Editing a minibinder against a DUF4426 domain-containing protein

The target is a DUF4426 domain-containing protein from Gammaproteobacteria.

Target sequence: MKTARVRSMYWVAALCLLALLASTVQANSFEYENYIFHYNALRTDELPAESTQKAGIQRSRNRGMINLALRQKQADGSTTAITAAISASAVNLNNQYRELSLREMRDGDAIYYIGDFPINNQETLRFQINVLPDGASKPFKVQFEKEFFTGP

Starting binder: DHYLRALIRFLEQFINNIRAGYRMFQGIMEQFGDLFSPEERAEIEKEMKETKDMLKKFAREMIAELQKLLAQ

Here is the predicted structure of the unmutated complex.
């Protein structure tokens, strides 16, 4: 006769499988029409020192950052970086809202947008991002979450 | 110390991966949940939520213990 422990292990396996699938499918990107929007969030001390110096970001385990990039698909299947009007906000689980200041950065042909912000240990931030690609008439929205950890 | 920090980072990523998996589960249930009876749906959602909370709790406790070792 199956026990409650056996049922519990099936749910653990199911969620772990979903977590694995979510991590591979997610790929930190969002496709909309002919656009591909890339996004990532991490602690600023997880970046190479050269990258943070170039971006003017203080490396700290108590600061997070988001890195956003918009690309447009071309008829030949390639993509190109394009500019956009982008606004970003973060909301924690206590519904404390803050708007993030973004700045445009360029590296060769790449165009990306960076914002950094303070974080607290085990703080989950939900990012809401509005993207209006240059030349587009209608924006699109992207949401994602990350739990930050500020320990050693 | 190198291995302890790597294990902590792995556990931190595991927590975020579990969160992502749970959101995928929620999307599946929003789209296909009506294929179950209300009682079945409530049971499935309860079990998955409890599993998510349990896994995150265990991982957070392990992180805290490893951080104590690094603080010595």
């Amino acid at each position: 006769m199956k026990t409650a422990r056996v049922r519990s292990m099936y749910w653990v396996a199911a969620l772990c499988l979903l977590a694995l699938l979510a991590s591979t499918v997610q790929a930190n990107s969002f496709e909309y029409e002919n656009y591909i929007f890339h996004y990532n969030a991490l602690r600023t001390d997880e970046l190479p020192a050269e990258s943070t110096q170039k971006a003017g970001i203080q490396r700290s385990r108590n600061r997070g950052m988001i890195n956003l990039a918009l690309r447009q698909k071309q008829a030949d299947g390639s993509t190109t970086a394009i500019t956009a009007a982008i606004s970003a906000s973060a909301v924690n689980l206590n519904n404390q809202y803050r708007e993030l200041s973004l700045r445009e950065m360029r590296d060769g042909d790449a165009i990306y947008y960076i914002g950094d912000f303070p974080i607290n240990n085990q703080e989950t931030l939900r990012f809401q991002i509005n993207v209006l690609p240059d030349g587009a008439s209608k924006p699109f929205k992207v949401q994602f979450e990350k739990e930050f950890f500020t320990g050693p | 110390d190198h291995y302890l920090r790597a294990l902590i980072r792995f556990l931190e990523q595991f927590i975020n991966n579990i969160r992502a998996g749970y959101r995928m589960f929620q999307g599946i249930m929003e789209q296909f949940g009506d294929l179950f009876s209300p009682e079945e749906r409530a049971e499935i959602e309860k079990e998955m939520k409890e599993t998510k909370d349990m896994l995150k709790k265990f991982a957070r406790e392990m992180i805290a213990e490893l951080q104590k070792l690094l603080a010595q």

All structures and binding effects here come from computation rather than measurement.

Q: The binder's Arg9 hydrogen-bonds to the backbone of target Pro152, near the like-charged target Arg43, and its Tyr22 grazes target Leu15. What follows from arginine 9 to tyrosine with tyrosine 22 to arginine?

A: Predicted affinity decreases, so the parent sequence stays. No reliable pose emerges, but losing the backbone hydrogen bond may outweigh any relief from repulsion.

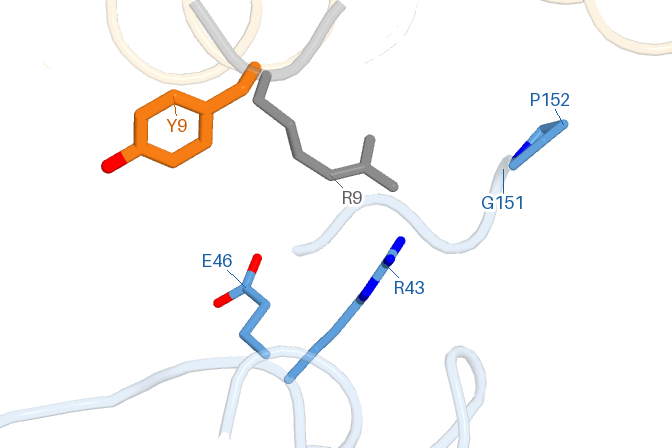
Arginine 9 to tyrosine is overlaid on the parent's pose near target Arg43 and Pro152, with the old side chain gray, the new one orange and target residues blue. In every panel, a dashed line is a polar contact in that particular model; the text follows the consensus of the predictions, so the two can differ.

Q: Binder Asn16 hydrogen-bonds to the backbone of target Glu147, while binder Ile28 brushes target Leu18. How about asparagine 16 to phenylalanine and isoleucine 28 to valine?

A: The modelled interface deteriorates, and both edits are dropped. The binder's placement is uncertain, though phenylalanine's side chain cannot supply that hydrogen bond.

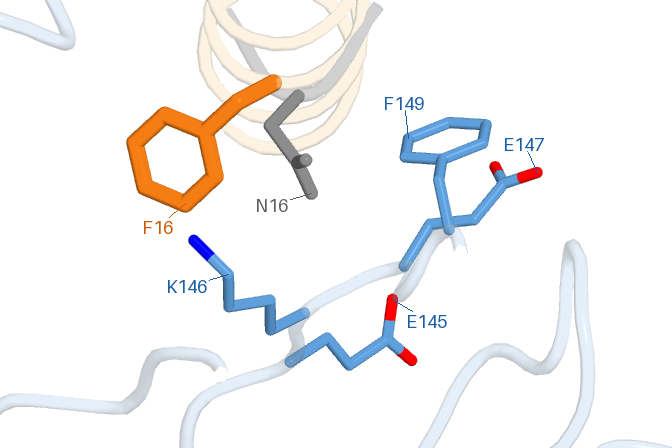
Asparagine 16 to phenylalanine is overlaid on the parent's pose beside target Glu147 and Phe149.

Q: What about arginine 5 to glutamine and phenylalanine 25 to methionine, where the binder only skims target Pro152 and Leu18, respectively?

A: This is a predicted loss and is not kept. No dependable pose results, and such faint original contacts do not explain why.

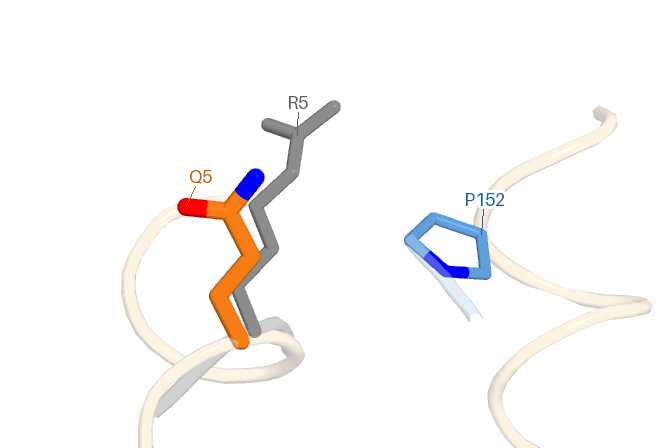
Arginine 5 to glutamine is overlaid on the parent's pose near target Pro152.

Q: Binder Ile18 rests on target Leu15, binder Lys56 grazes target Glu147, and binder Gln67 lies against target Pro152. What comes of isoleucine 18 to lysine, lysine 56 to glutamine and glutamine 67 to methionine?

A: They are predicted to destabilize the complex and are discarded. The pose is unresolved, though lysine may fit poorly against the nonpolar target helix.

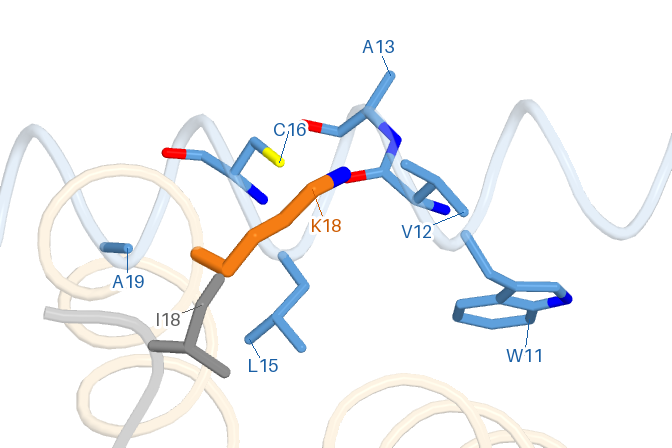
Isoleucine 18 to lysine is overlaid on the parent's pose near target Val12, Leu15 and Ala19.

Q: Binder Glu12 packs against target Phe149, near the like-charged target Glu46. Binder Gly21 lightly meets target Leu15, Leu18, Ala19 and Ala22. What do glutamate 12 to tryptophan and glycine 21 to isoleucine do?

A: Predicted affinity decreases, and the parent sequence stands. There is no trustworthy pose, but either larger side chain could crowd the interface.

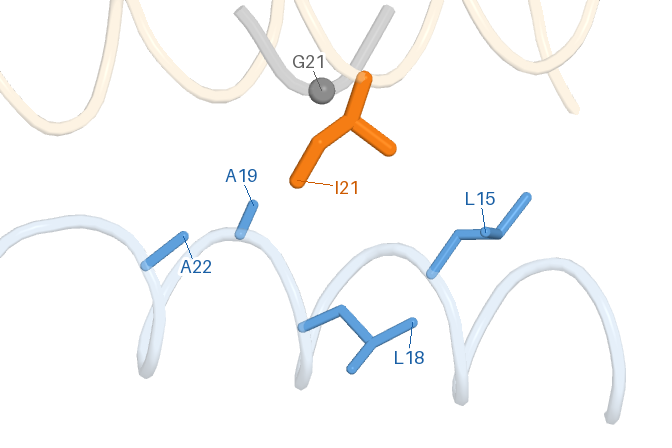
Glycine 21 to isoleucine is shown among target Leu15, Leu18, Ala19 and Ala22.

Q: On the binder's second helix, Glu47 leans on target Trp11, while Arg60 packs against target Gln122 and forms a salt bridge with target Glu147. What of glutamate 47 to aspartate and arginine 60 to histidine?

A: The modelled interface improves, making this the parent sequence. Asp47 keeps its packing, hydrogen-bonds to target Trp11 and forms a salt bridge with target Arg7. His60 stays against target Gln122 and hydrogen-bonds to target Glu147. The shorter side chains may position their polar groups better.

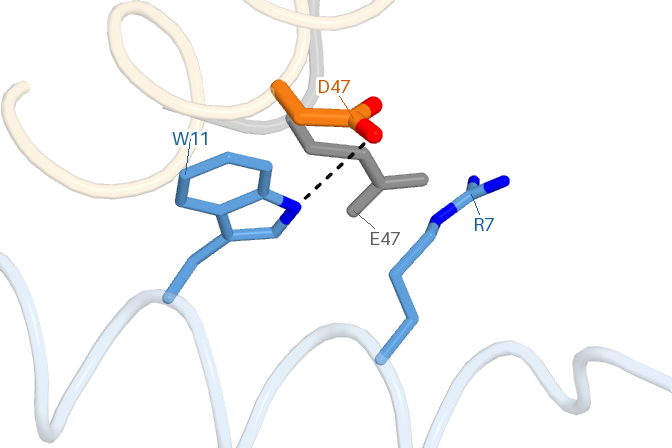
Glutamate 47 to aspartate is shown with target Arg7 and Trp11.

Q: Binder Ile8 skims target Pro152, binder Ile15 sits on target Phe149, and binder Glu43 forms a salt bridge with target Arg7. How do isoleucine 8 to methionine, isoleucine 15 to valine and glutamate 43 to glutamine fare?

A: They give a predicted gain and are carried forward. Met8 and Val15 keep the earlier contacts, while Gln43 gives up the salt bridge. Binder His60 and Ile63 now pack against target Phe149, so the smaller valine may let the helices settle closer.

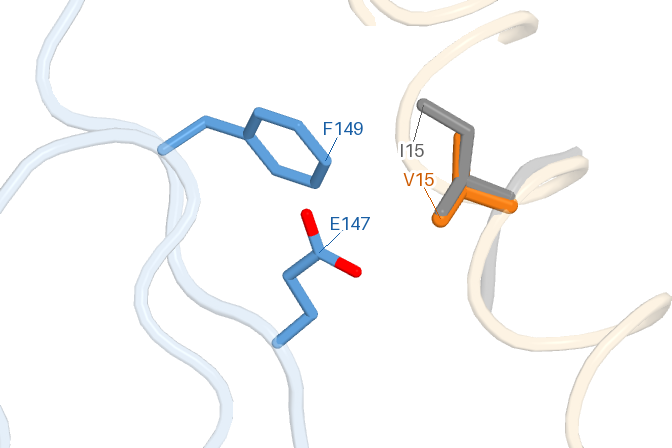
Isoleucine 15 to valine is shown with target Glu147 and Phe149.

Q: Binder Arg19 hydrogen-bonds to target Thr124 and forms salt bridges with target Glu145 and Glu147. Binder Gln67 hydrogen-bonds to target Asn121 and touches target Gly151. What happens with arginine 19 to isoleucine and glutamine 67 to tyrosine?

A: The pair is predicted to stabilize the complex and joins the parent sequence. Ile19 packs against target Glu145, and Tyr67 covers target Gly151 and Pro152. Binder Val15 and Arg23 gain packing, and binder His60 leaves target Phe149 but hydrogen-bonds to target Gln122. A closer fit may repay the lost salt bridges.

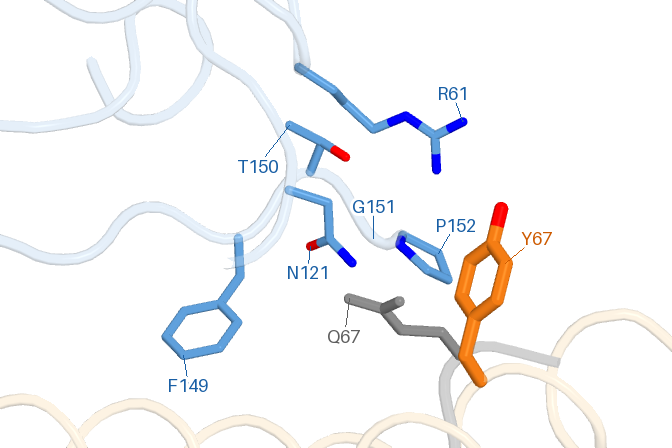
Glutamine 67 to tyrosine is shown near target Asn121, Gly151 and Pro152.

Q: Binder His60 hydrogen-bonds to target Gln122 and Glu147, and binder Leu70 rests on target Pro152. What about histidine 60 to leucine with leucine 70 to isoleucine?

A: Predicted affinity decreases sharply, and neither edit is kept. Leu60 packs against target Gln122 and Phe149 without hydrogen bonds, and Ile70 scarcely reaches the proline. Either loss could matter.

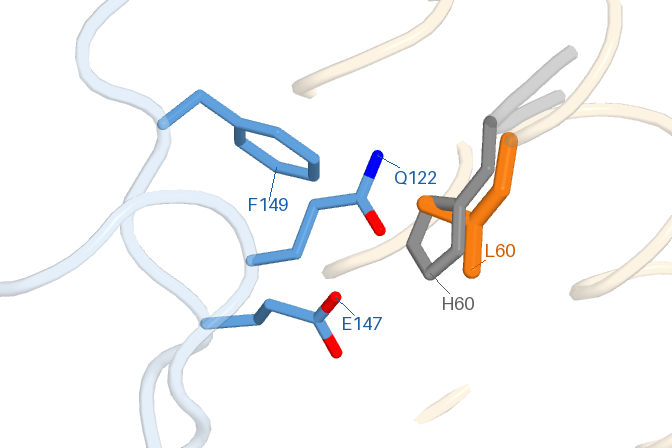
Histidine 60 to leucine is shown with target Gln122, Glu147 and Phe149.

Q: Binder Ile18 and Ile44 press against target Leu15 and Trp11, respectively. What follows from isoleucine 18 to leucine and isoleucine 44 to arginine?

A: A large predicted loss leaves the parent sequence in place. No reliable pose forms. Both sites may favor isoleucine's compact, nonpolar shape.

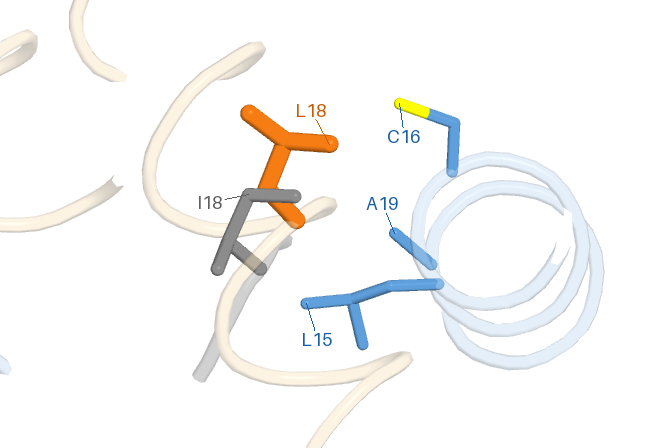
Isoleucine 18 to leucine is overlaid on the parent's pose near target Leu15, Cys16 and Ala19.

Q: Binder Ala20, Gly21 and Ile28 lightly touch the target helix around Leu18 and Ala22. How about alanine 20 to isoleucine, glycine 21 to arginine and isoleucine 28 to threonine?

A: The modelled interface deteriorates greatly, and the design is set aside. Its pose is uncertain. As with isoleucine earlier, binder position 21 may lack room, though neither design isolates that edit.

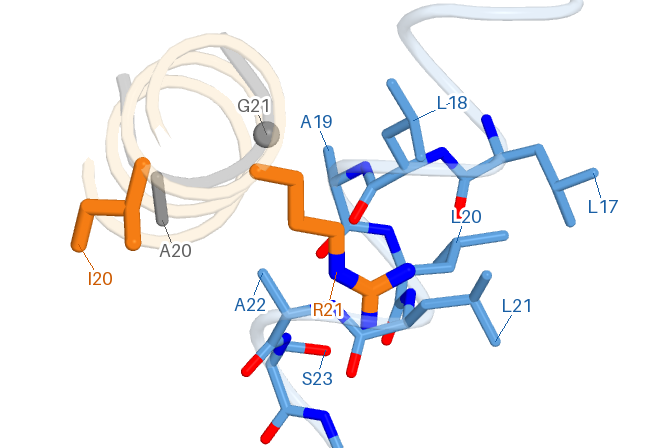
Glycine 21 to arginine and alanine 20 to isoleucine are overlaid on the parent's pose near target Leu18, Ala19 and Ala22.

Q: Binder Glu12 lies on target Phe149, and binder Ile19 on target Glu145. What do glutamate 12 to histidine and isoleucine 19 to leucine bring?

A: They are predicted to destabilize the complex considerably and are dropped. His12 keeps its contact, but Leu19 only grazes target Thr124, Glu145 and Glu147, and binder Tyr67 leaves target Gly151. Leucine's different branching may fit the target strands less well.

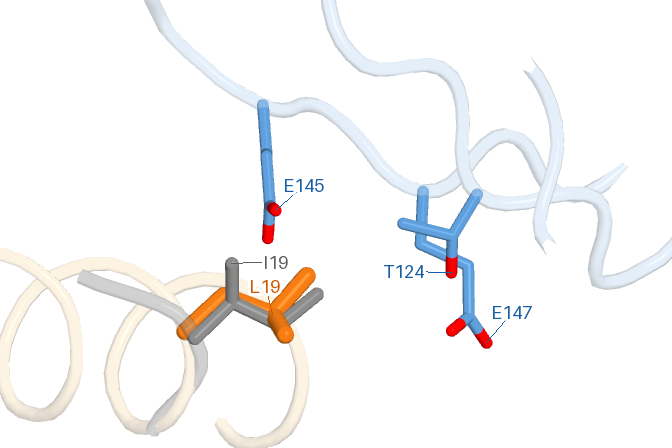
Isoleucine 19 to leucine is shown with target Thr124, Glu145 and Glu147.

Q: Binder Asn17 brushes target Ala19 and Ser23, while binder His60 bonds to target Gln122 and Glu147. What of asparagine 17 to glutamine with histidine 60 to tyrosine?

A: Predicted affinity decreases, so the parent sequence holds. Gln17 hydrogen-bonds to the backbone of target Ala19. Tyr60 adds packing and still bonds to target Glu147, but no longer to target Gln122. The larger ring may also displace binder Val15 and Ile19, whose contacts shift.

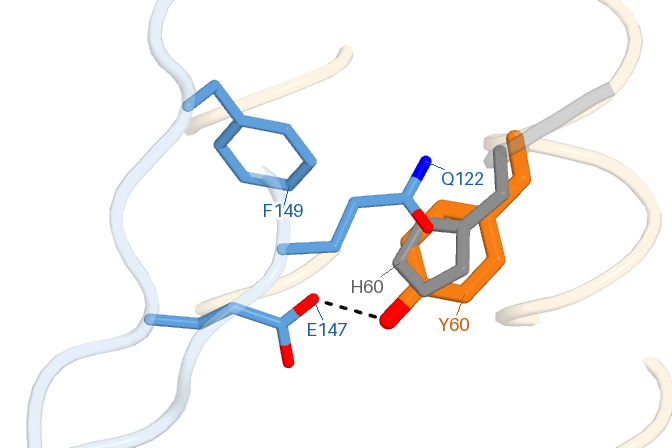
Histidine 60 to tyrosine is shown with target Gln122, Glu147 and Phe149.

Q: Binder Glu12 and Ile63 pack against target Phe149, and binder Lys56 now forms a salt bridge with target Glu147. What comes of glutamate 12 to leucine, lysine 56 to glutamine and isoleucine 63 to glutamate?

A: The predicted loss is large, and the edits are discarded. No dependable pose remains. Removing the salt bridge and replacing nonpolar packing with a charge could both contribute.

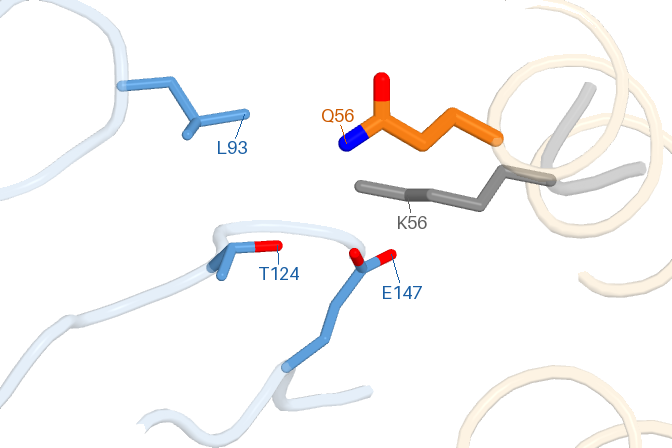
Lysine 56 to glutamine is overlaid on the parent's pose near target Thr124 and Glu147.

Q: Binder Val15 touches target Glu147 and Phe149, and binder His60 retains its hydrogen bonds. What happens on reverting valine 15 to isoleucine and histidine 60 to arginine?

A: The modelled interface deteriorates, and the reversions are not kept. Ile15 has the same partners as valine. Arg60 regains its salt bridge with target Glu147 but lacks the hydrogen bond to target Gln122, which may matter more.

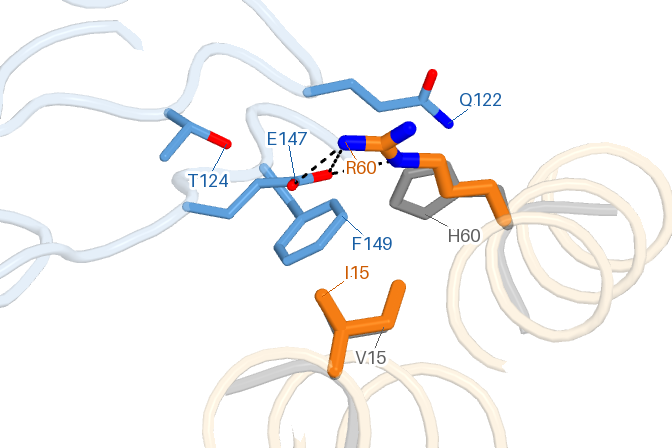
Histidine 60 to arginine and valine 15 to isoleucine are shown with target Gln122, Glu147 and Phe149.

Q: Binder Leu55 skims target Val12, Leu15 and Cys16, while binder Tyr67 covers target Gly151 and Pro152. How do leucine 55 to methionine and tyrosine 67 to glutamate fare?

A: Predicted affinity increases, and this becomes the parent sequence. Met55 packs against target Val12 and Leu15, although binder Thr51 loses the latter. Glu67 only brushes target Gly151. Methionine's flexible reach may explain the gain.

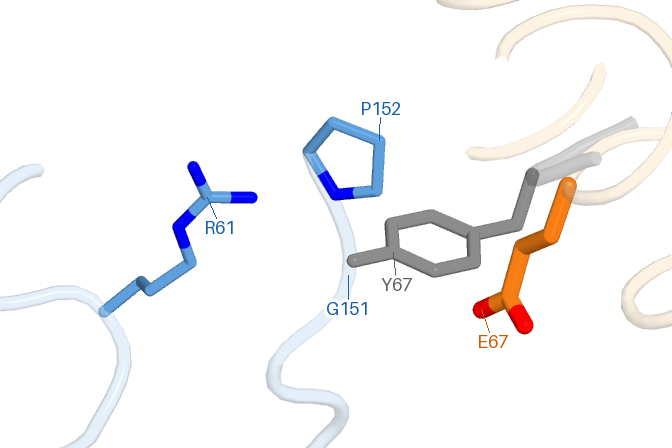
Tyrosine 67 to glutamate is shown with target Arg61, Gly151 and Pro152.

Q: Binder Glu61 has no persistent target contact, and binder Glu67 grazes target Gly151. What about glutamate 61 to aspartate and glutamate 67 to glutamine?

A: They are predicted to destabilize the complex greatly, so the parent sequence stays. Asp61 still makes no lasting contact, and Gln67 gains packing against target Pro152. The contacts do not explain this result.

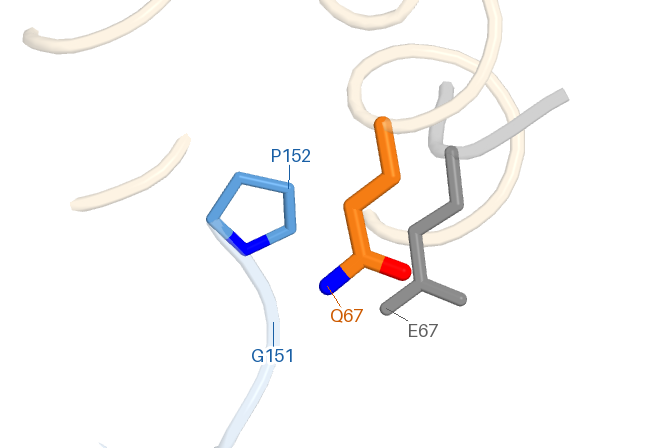
Glutamate 67 to glutamine is shown with target Gly151 and Pro152.

The best design, with a confidently modelled interface and a large predicted gain over the start, is: DHYLRALMRFLEQFVNNIIAGYRMFQGIMEQFGDLFSPEERAQIEKDMKETKDMMKKFAHEMIAELEKLLAQ

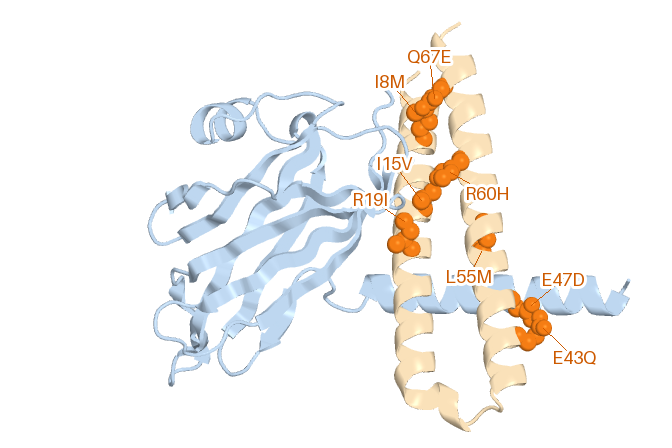
The final complex shows the target in pale blue, the binder in pale orange and side chains that differ from the start as orange spheres.

The predictions favor nonpolar binder side chains along the target helix from Trp11 to Ala22: Ile18, Met24, Ile44, Met48 and Met55, supported by Thr51, with Asp47 hydrogen-bonding to target Trp11. Around target Glu145, Glu147 and Phe149, they favor compact packing from binder Val15, Ile19 and Ile63, alongside Glu12. Binder Arg23 and Lys56 supply salt bridges to those target glutamates, Arg9 and Asn16 hydrogen-bond to the target backbone, and His60 fits between target Gln122 and Glu147.

Every design combines edits, so preferences at single positions remain inferences. On the binder, the predictions discourage bulk at position 21, charge at 18, 44 or 63, leucine at 19, and replacing His60 or the residues that bond to the target backbone.